# Editing a nanobody against a Xanthomonas helix-turn-helix protein

The target is a helix-turn-helix domain-containing protein from Xanthomonas.

Target sequence: MTTIETTMYTLGQIARAVYPQGDIPNAILDTLLTRPAAGLGMLADAAPAHAMRRTPDKHGDYDKLVGSLPADLTNGPIPVTNQGPFWTGWYHYMTALDRSKKWGPEQLARAGTLLFGDRWQSDLARALGVDDRRVRQWLSGDRKPPAGVWADIAGLLRQRQQEGLALLREMDAAD

Starting nanobody, numbered sequentially: QVQLQESGGGLVQAGGSLRLSCAASGNIPSDDTRGWYRQAPGKEREFVAAIFPKGFTFYADSVKGRFTISRDNAKNTVYLQMNSLKPEDTAVYYCASIFGGYWGQGTQVTVSS

The two are predicted to dock like this:
Amino acid sequence: MTTIETTMYTLGQIARAVYPQGDIPNAILDTLLTRPAAGLGMLADAAPAHAMRRTPDKHGDYDKLVGSLPADLTNGPIPVTNQGPFWTGWYHYMTALDRSKKWGPEQLARAGTLLFGDRWQSDLARALGVDDRRVRQWLSGDRKPPAGVWADIAGLLRQRQQEGLALLREMDAAD
Amino acid sequence: QVQLQESGGGLVQAGGSLRLSCAASGNIPSDDTRGWYRQAPGKEREFVAAIFPKGFTFYADSVKGRFTISRDNAKNTVYLQMNSLKPEDTAVYYCASIFGGYWGQGTQVTVSS
């Protein structure tokens, strides 16, 4: 993807994060599509009043999105032919959100047990950098883990898989 | 637990200057999107200025040319230099990690005529 395409894709993700119900005002949307730097300023204005404030971003997920924008963010104008990646980013962010809503206490307990065994709750909490109480709230269903927590869990599982494969290769080579 | 701490507020005469500071700790990265909001008595909180991870800045029209936002990444601190202050600038000023959803407790700025 070109720099403009990557910029527009990332802006689509940021815009959906600020407006998770998709209720973005037309003035902000039109500005984001055509004048990226001005549109980003309008999102900063709007962000405190919307859904991002309801759960603090302990994993820095939203700051990572904004930090991936280029230092010399363009203010366009962006032609219609380069606006498509914005919508790709918008819908991709929604898909990630939907996955986090599907995964619940059963999946958390399964992942925790696979990673850490019988006493997985405290070990998972330490690995994620959260209080044990938070993991218990997620397990009971009182709160849902943010999307970043599931990404971190997936990373831990991939790391465990790679470590296991590496050990198996060593064992095979020692025949 | 307090993650953002404002300082530098006070009483100042119209036409004067103040510099606000916003120090961050805990989970707030030094390269977050940090900004300032203000709330005057009886009014809704309004945006003042923001500084983005790679140094892009954005200002409300009412403060352009008078206020400058800046960042010291080593101290994880963002500053708001406020010049040519007007009585209309009187408010509680709040620092925020804008997309992270963290807020400071606010610092009072009072501009006398």

All structures and binding outcomes described here are computed, and none has been measured.

Variant 1. The edit is I to F at position 98 in CDR3, where the isoleucine rests against target A44. The result is a far poorer predicted binder than the starting design, which remains the baseline. The model cannot place it reliably on the target, possibly because the aromatic ring needs more room than this spot offers.

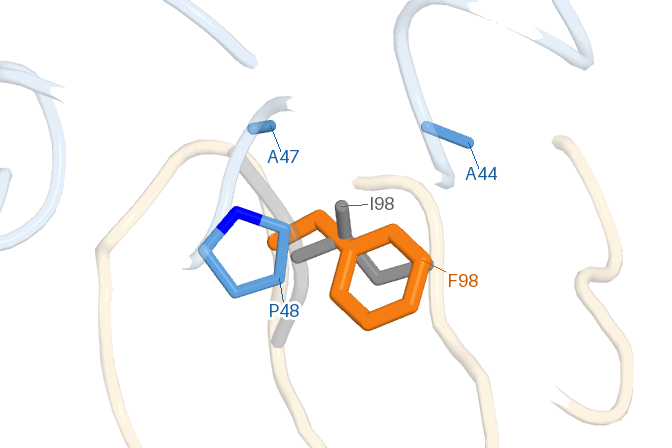
I to F at position 98, overlaid on the baseline pose near target A44, A47 and P48, with the old side chain gray, the new one orange and target residues blue. The close-ups each come from a single predicted structure, whose polar contacts are dashed; only those that persist from model to model count as bonds in the text.

Variant 2. In CDR1, T to V at position 33 replaces a residue whose backbone hydrogen-bonds to target D63. By the model, binding becomes much less likely, and no convincing complex emerges. Valine has nearly the shape of threonine, with a methyl in place of the hydroxyl, so polarity probably matters beside this aspartate.

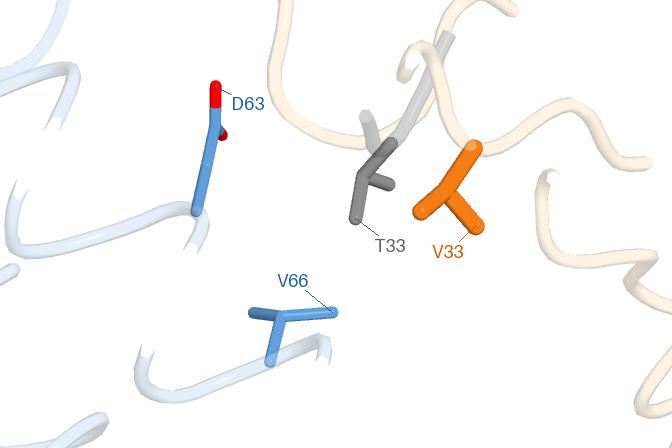
T to V at position 33, with target D63 and V66.

Variant 3. A to D at position 50 changes a CDR2 residue that has no consistent contact with the target. This is a much poorer predicted binder. Its placement is uncertain, so contacts cannot explain the result, though a larger, charged side chain may be hard to accommodate here.

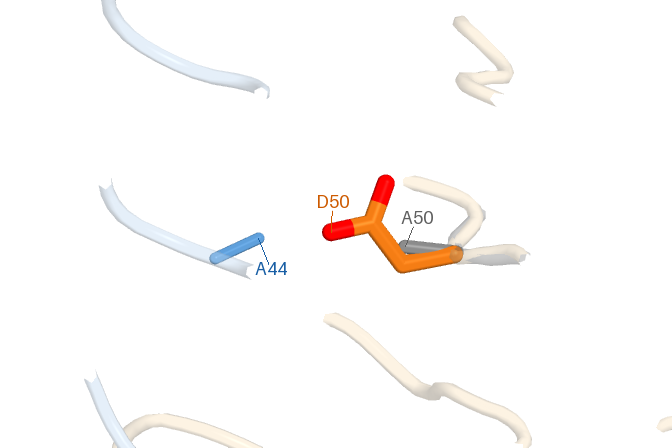
A to D at position 50, overlaid on the baseline pose near target A44.

Variant 4. T to S at position 33 removes a methyl from the residue whose backbone bonds to target D63. The variant is a far better predicted binder and becomes the baseline. Serine keeps the backbone bond and adds a side-chain hydrogen bond to D63, while binder F47 gains contact with target A44. Without the methyl, the hydroxyl may turn more freely toward the carboxylate.

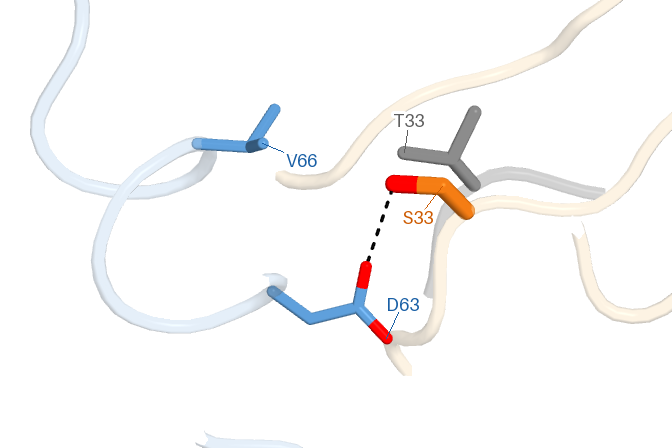
T to S at position 33, with target D63 and V66.

Variant 5. The edit is F to Y at position 99 in CDR3. The phenylalanine nestles among target V18, A47, Y62 and V66, and its backbone bonds to that of target D57. The model makes this variant far less likely to bind. Of those partners, tyrosine keeps only A47 and Y62, and binder F47 loses target A44. The added hydroxyl probably suits this hydrophobic pocket badly.

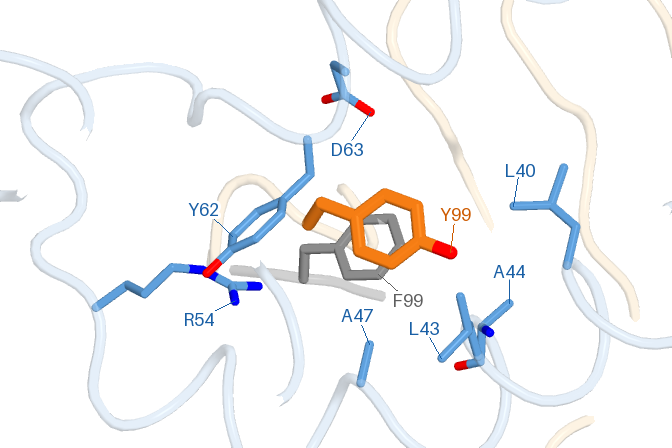
F to Y at position 99, with target residues including A47, R54 and Y62.

Variant 6. P to N at position 29, which has no steady target contact, accompanies F to Y at position 99, in the pocket just described. Together they give a much poorer predicted binder. N29 finds no lasting partner. Tyrosine keeps the pocket contacts this time, but its backbone bonds to target R54 instead of D57. Both tyrosine variants lose the D57 bond and binder F47's contact with target A44, suggesting that the hydroxyl disturbs how the nanobody sits.

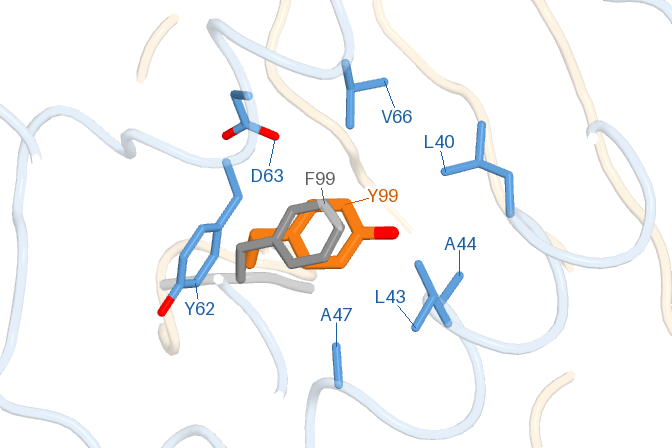
F to Y at position 99, with target residues including A47, Y62 and V66.

Variant 7. I to L at position 98 rearranges a side chain that now touches target A44 and P48. Binding is far less likely, by the model. Leucine keeps A44 but loses P48, and CDR2 contacts shift, with binder F56 reaching target V66 and L69. Since the two side chains are equal in size, isoleucine's branching near the backbone is probably what fits.

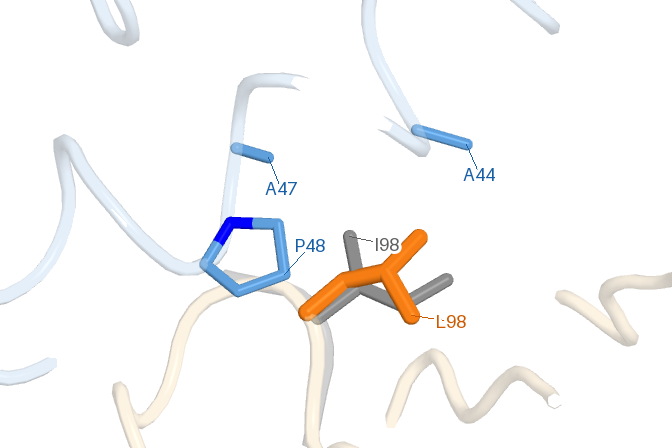
I to L at position 98, with target A44, A47 and P48.

Variant 8. Two CDR2 edits come together: F to L at position 52 and F to H at position 56. F52 lies against target L40, A44 and V66, and F56 against target A37, L40 and L73. The pair makes a better predicted binder, and both edits join S33 in the baseline. L52 retains L40 and V66, while H56 hydrogen-bonds to the backbone of target P70 and touches A71. Binder F58 picks up target L40, though some packing elsewhere disappears. The new polar contact may help, but neither edit is tested alone.

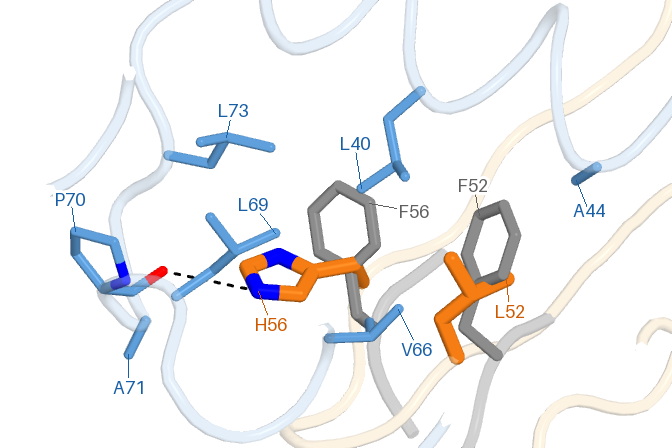
F to L at position 52 and F to H at position 56, with target residues including L40, V66, P70 and A71.

Variant 9. A to V at position 50 enlarges a residue that now just grazes target A44. The variant is much less likely to bind, by the model, and has no dependable placement. With both valine and aspartate faring badly, limited space seems a better explanation than charge alone.

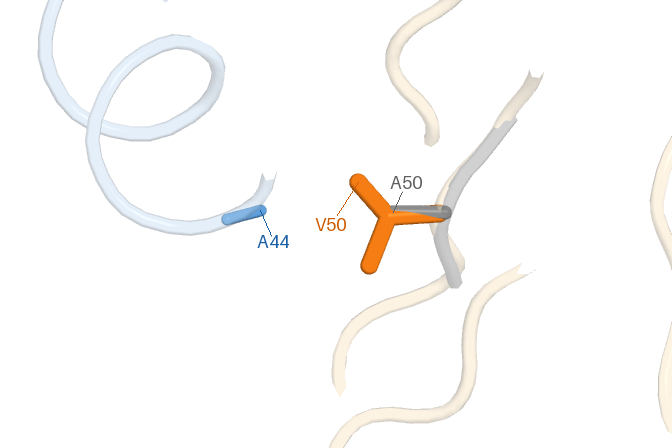
A to V at position 50, overlaid on the baseline pose near target A44.

Variant 10. In CDR3, G to P at position 101 replaces a glycine that brushes target M52 and P56. This yields a poorer predicted binder. Proline makes only glancing contact with target A51, binder I98 loses target P48, and binder F99 loses its backbone bond to target D57. Proline's rigid ring may pull these loop neighbors out of place.

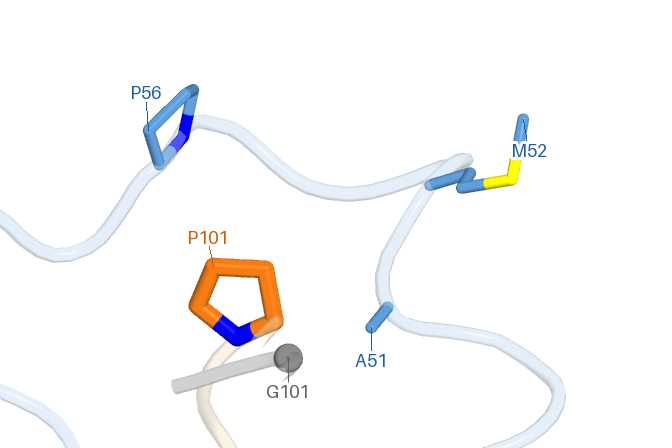
G to P at position 101, with target A51, M52 and P56.

Variant 11. D to R at position 32 is paired with I to M at position 98. D32 lightly touches target D63, while I98 sits on target A44 and P48. By the model, the combination is far less likely to bind. R32 forms a salt bridge with D63 and M98 touches target L40 and A44, but the nanobody shifts. Its S33 loses the hydrogen bonds to D63, and its Y37 the bond to A44. Those losses may outweigh the salt bridge, although either edit could be responsible.

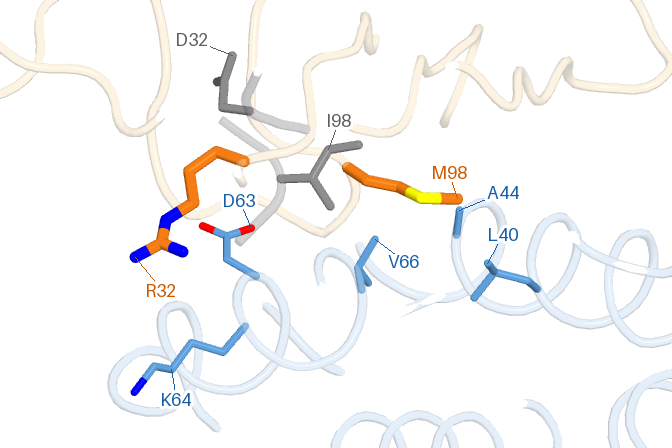
D to R at position 32 and I to M at position 98 near target L40, A44 and D63, with the baseline overlaid on the new pose.

Variant 12. The edits are N to D at position 27, which lacks a regular target partner, and F to W at position 58, which covers target A37, L40 and G41. A far poorer predicted binder results, with no trustworthy docking arrangement. Tryptophan may be too bulky against this helix, but its effect cannot be separated from that of the added charge.

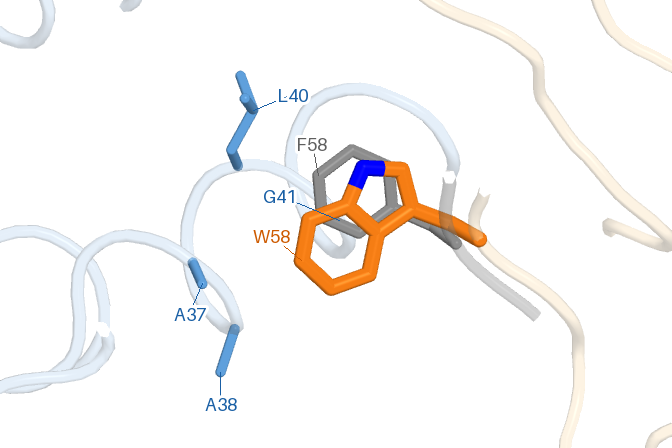
F to W at position 58, with target A37, A38, L40 and G41.

Variant 13. S to N at position 33 alters the residue that holds target D63 through both backbone and side chain. The model finds binding much less likely and cannot settle on a complex. Asparagine can also donate hydrogen bonds, so polarity alone seems insufficient. Alongside threonine and valine, it points to a need for a small, unbranched side chain with a hydroxyl.

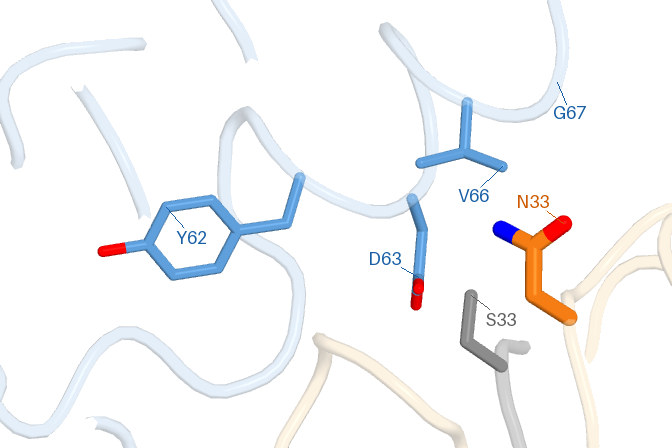
S to N at position 33, with target Y62, D63, V66 and G67.

Variant 14. P to A at position 53 removes a CDR2 ring that leans on target D63 and V66. The variant is a much poorer predicted binder. Alanine keeps only V66, and hydrogen bonds vanish between binder K54 and target L69 and between binder F99 and target D57. Proline probably both supplies packing and holds the loop in shape.

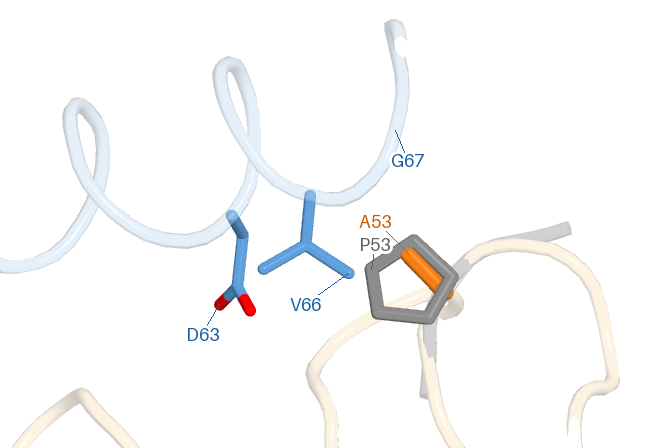
P to A at position 53, with target D63, V66 and G67.

Variant 15. F to Q at position 99 replaces the ring surrounded by target V18, A47, M52, Y62 and V66. Binding becomes far less likely, by the model, and the nanobody's position is unresolved. A flexible, polar amide is presumably a poor substitute for a flat hydrophobic ring in this pocket.

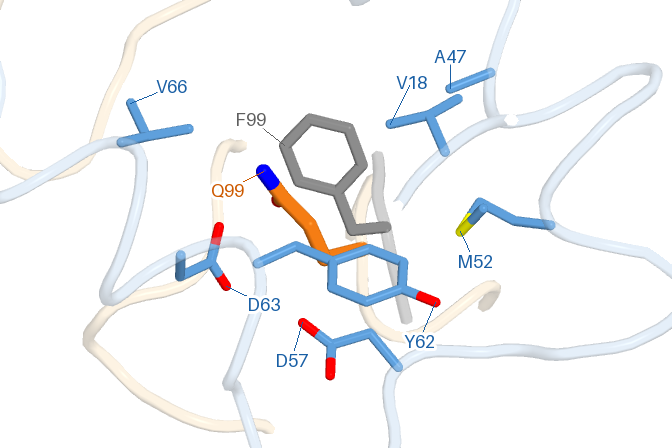
F to Q at position 99, overlaid on the baseline pose near target V18, A47, M52, Y62 and V66.

Variant 16. D to E at position 32 comes with P to L at position 53. The aspartate skims target D63, and the proline contacts target D63 and V66. This design is a far poorer predicted binder. E32 gains a salt bridge to target R143 but lies near the like-charged D63. L53 trades V66 for target G67, and binder F99 loses its bond to target D57. Repulsion or the missing proline may outweigh new CDR1 contacts with target R134 and Q137.

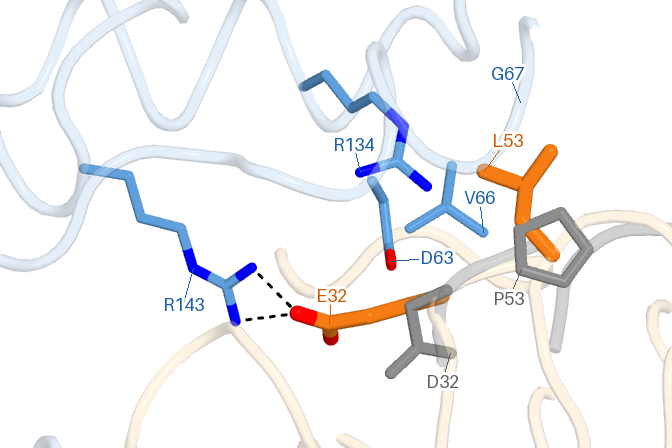
D to E at position 32 and P to L at position 53 near target D63, V66, G67 and R143, with the baseline overlaid on the new pose.

The best design overall is variant 8, carrying T to S at position 33, F to L at position 52 and F to H at position 56. It is a far better predicted binder than the start, with moderate confidence in its modelled interface.

Final sequence: QVQLQESGGGLVQAGGSLRLSCAASGNIPSDDSRGWYRQAPGKEREFVAAILPKGHTFYADSVKGRFTISRDNAKNTVYLQMNSLKPEDTAVYYCASIFGGYWGQGTQVTVSS

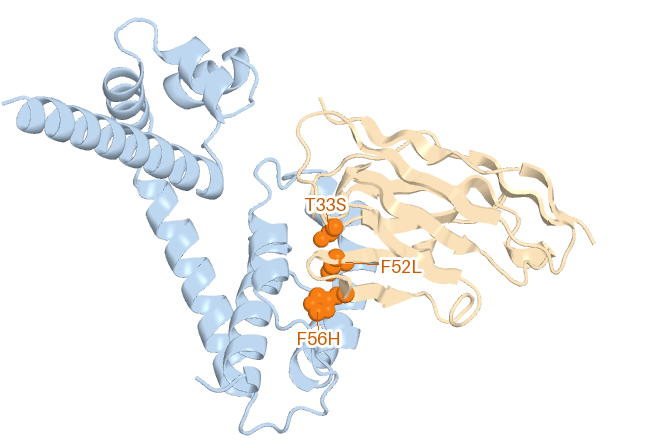
The final complex, with the target pale blue, the binder pale orange and side chains that differ from the start as orange spheres.

For this target, the predictions favor closely fitted hydrophobic packing edged by hydrogen bonds. In CDR3, that means phenylalanine at 99 in the pocket formed by target V18, A47, M52, Y62 and V66, and isoleucine at 98 against target A44 and P48. In CDR1, they favor a small serine at 33 to engage target D63.

In CDR2, the preferred design keeps P53 and pairs hydrophobic L52 with polar H56. Its K54 and H56 bond to the target backbone between G67 and P70, while its F58 covers the helix around target L40. Framework residues Y37, F47 and W103, never edited here, complete the interface along target A44, D45 and P48.

The predictions argue against enlarging the binder's A50, adding polarity at 99, reshaping I98, removing proline at 53 or introducing it at 101. They also favor keeping the hydrogen bonds to target D57 and D63 over gaining salt bridges at their expense.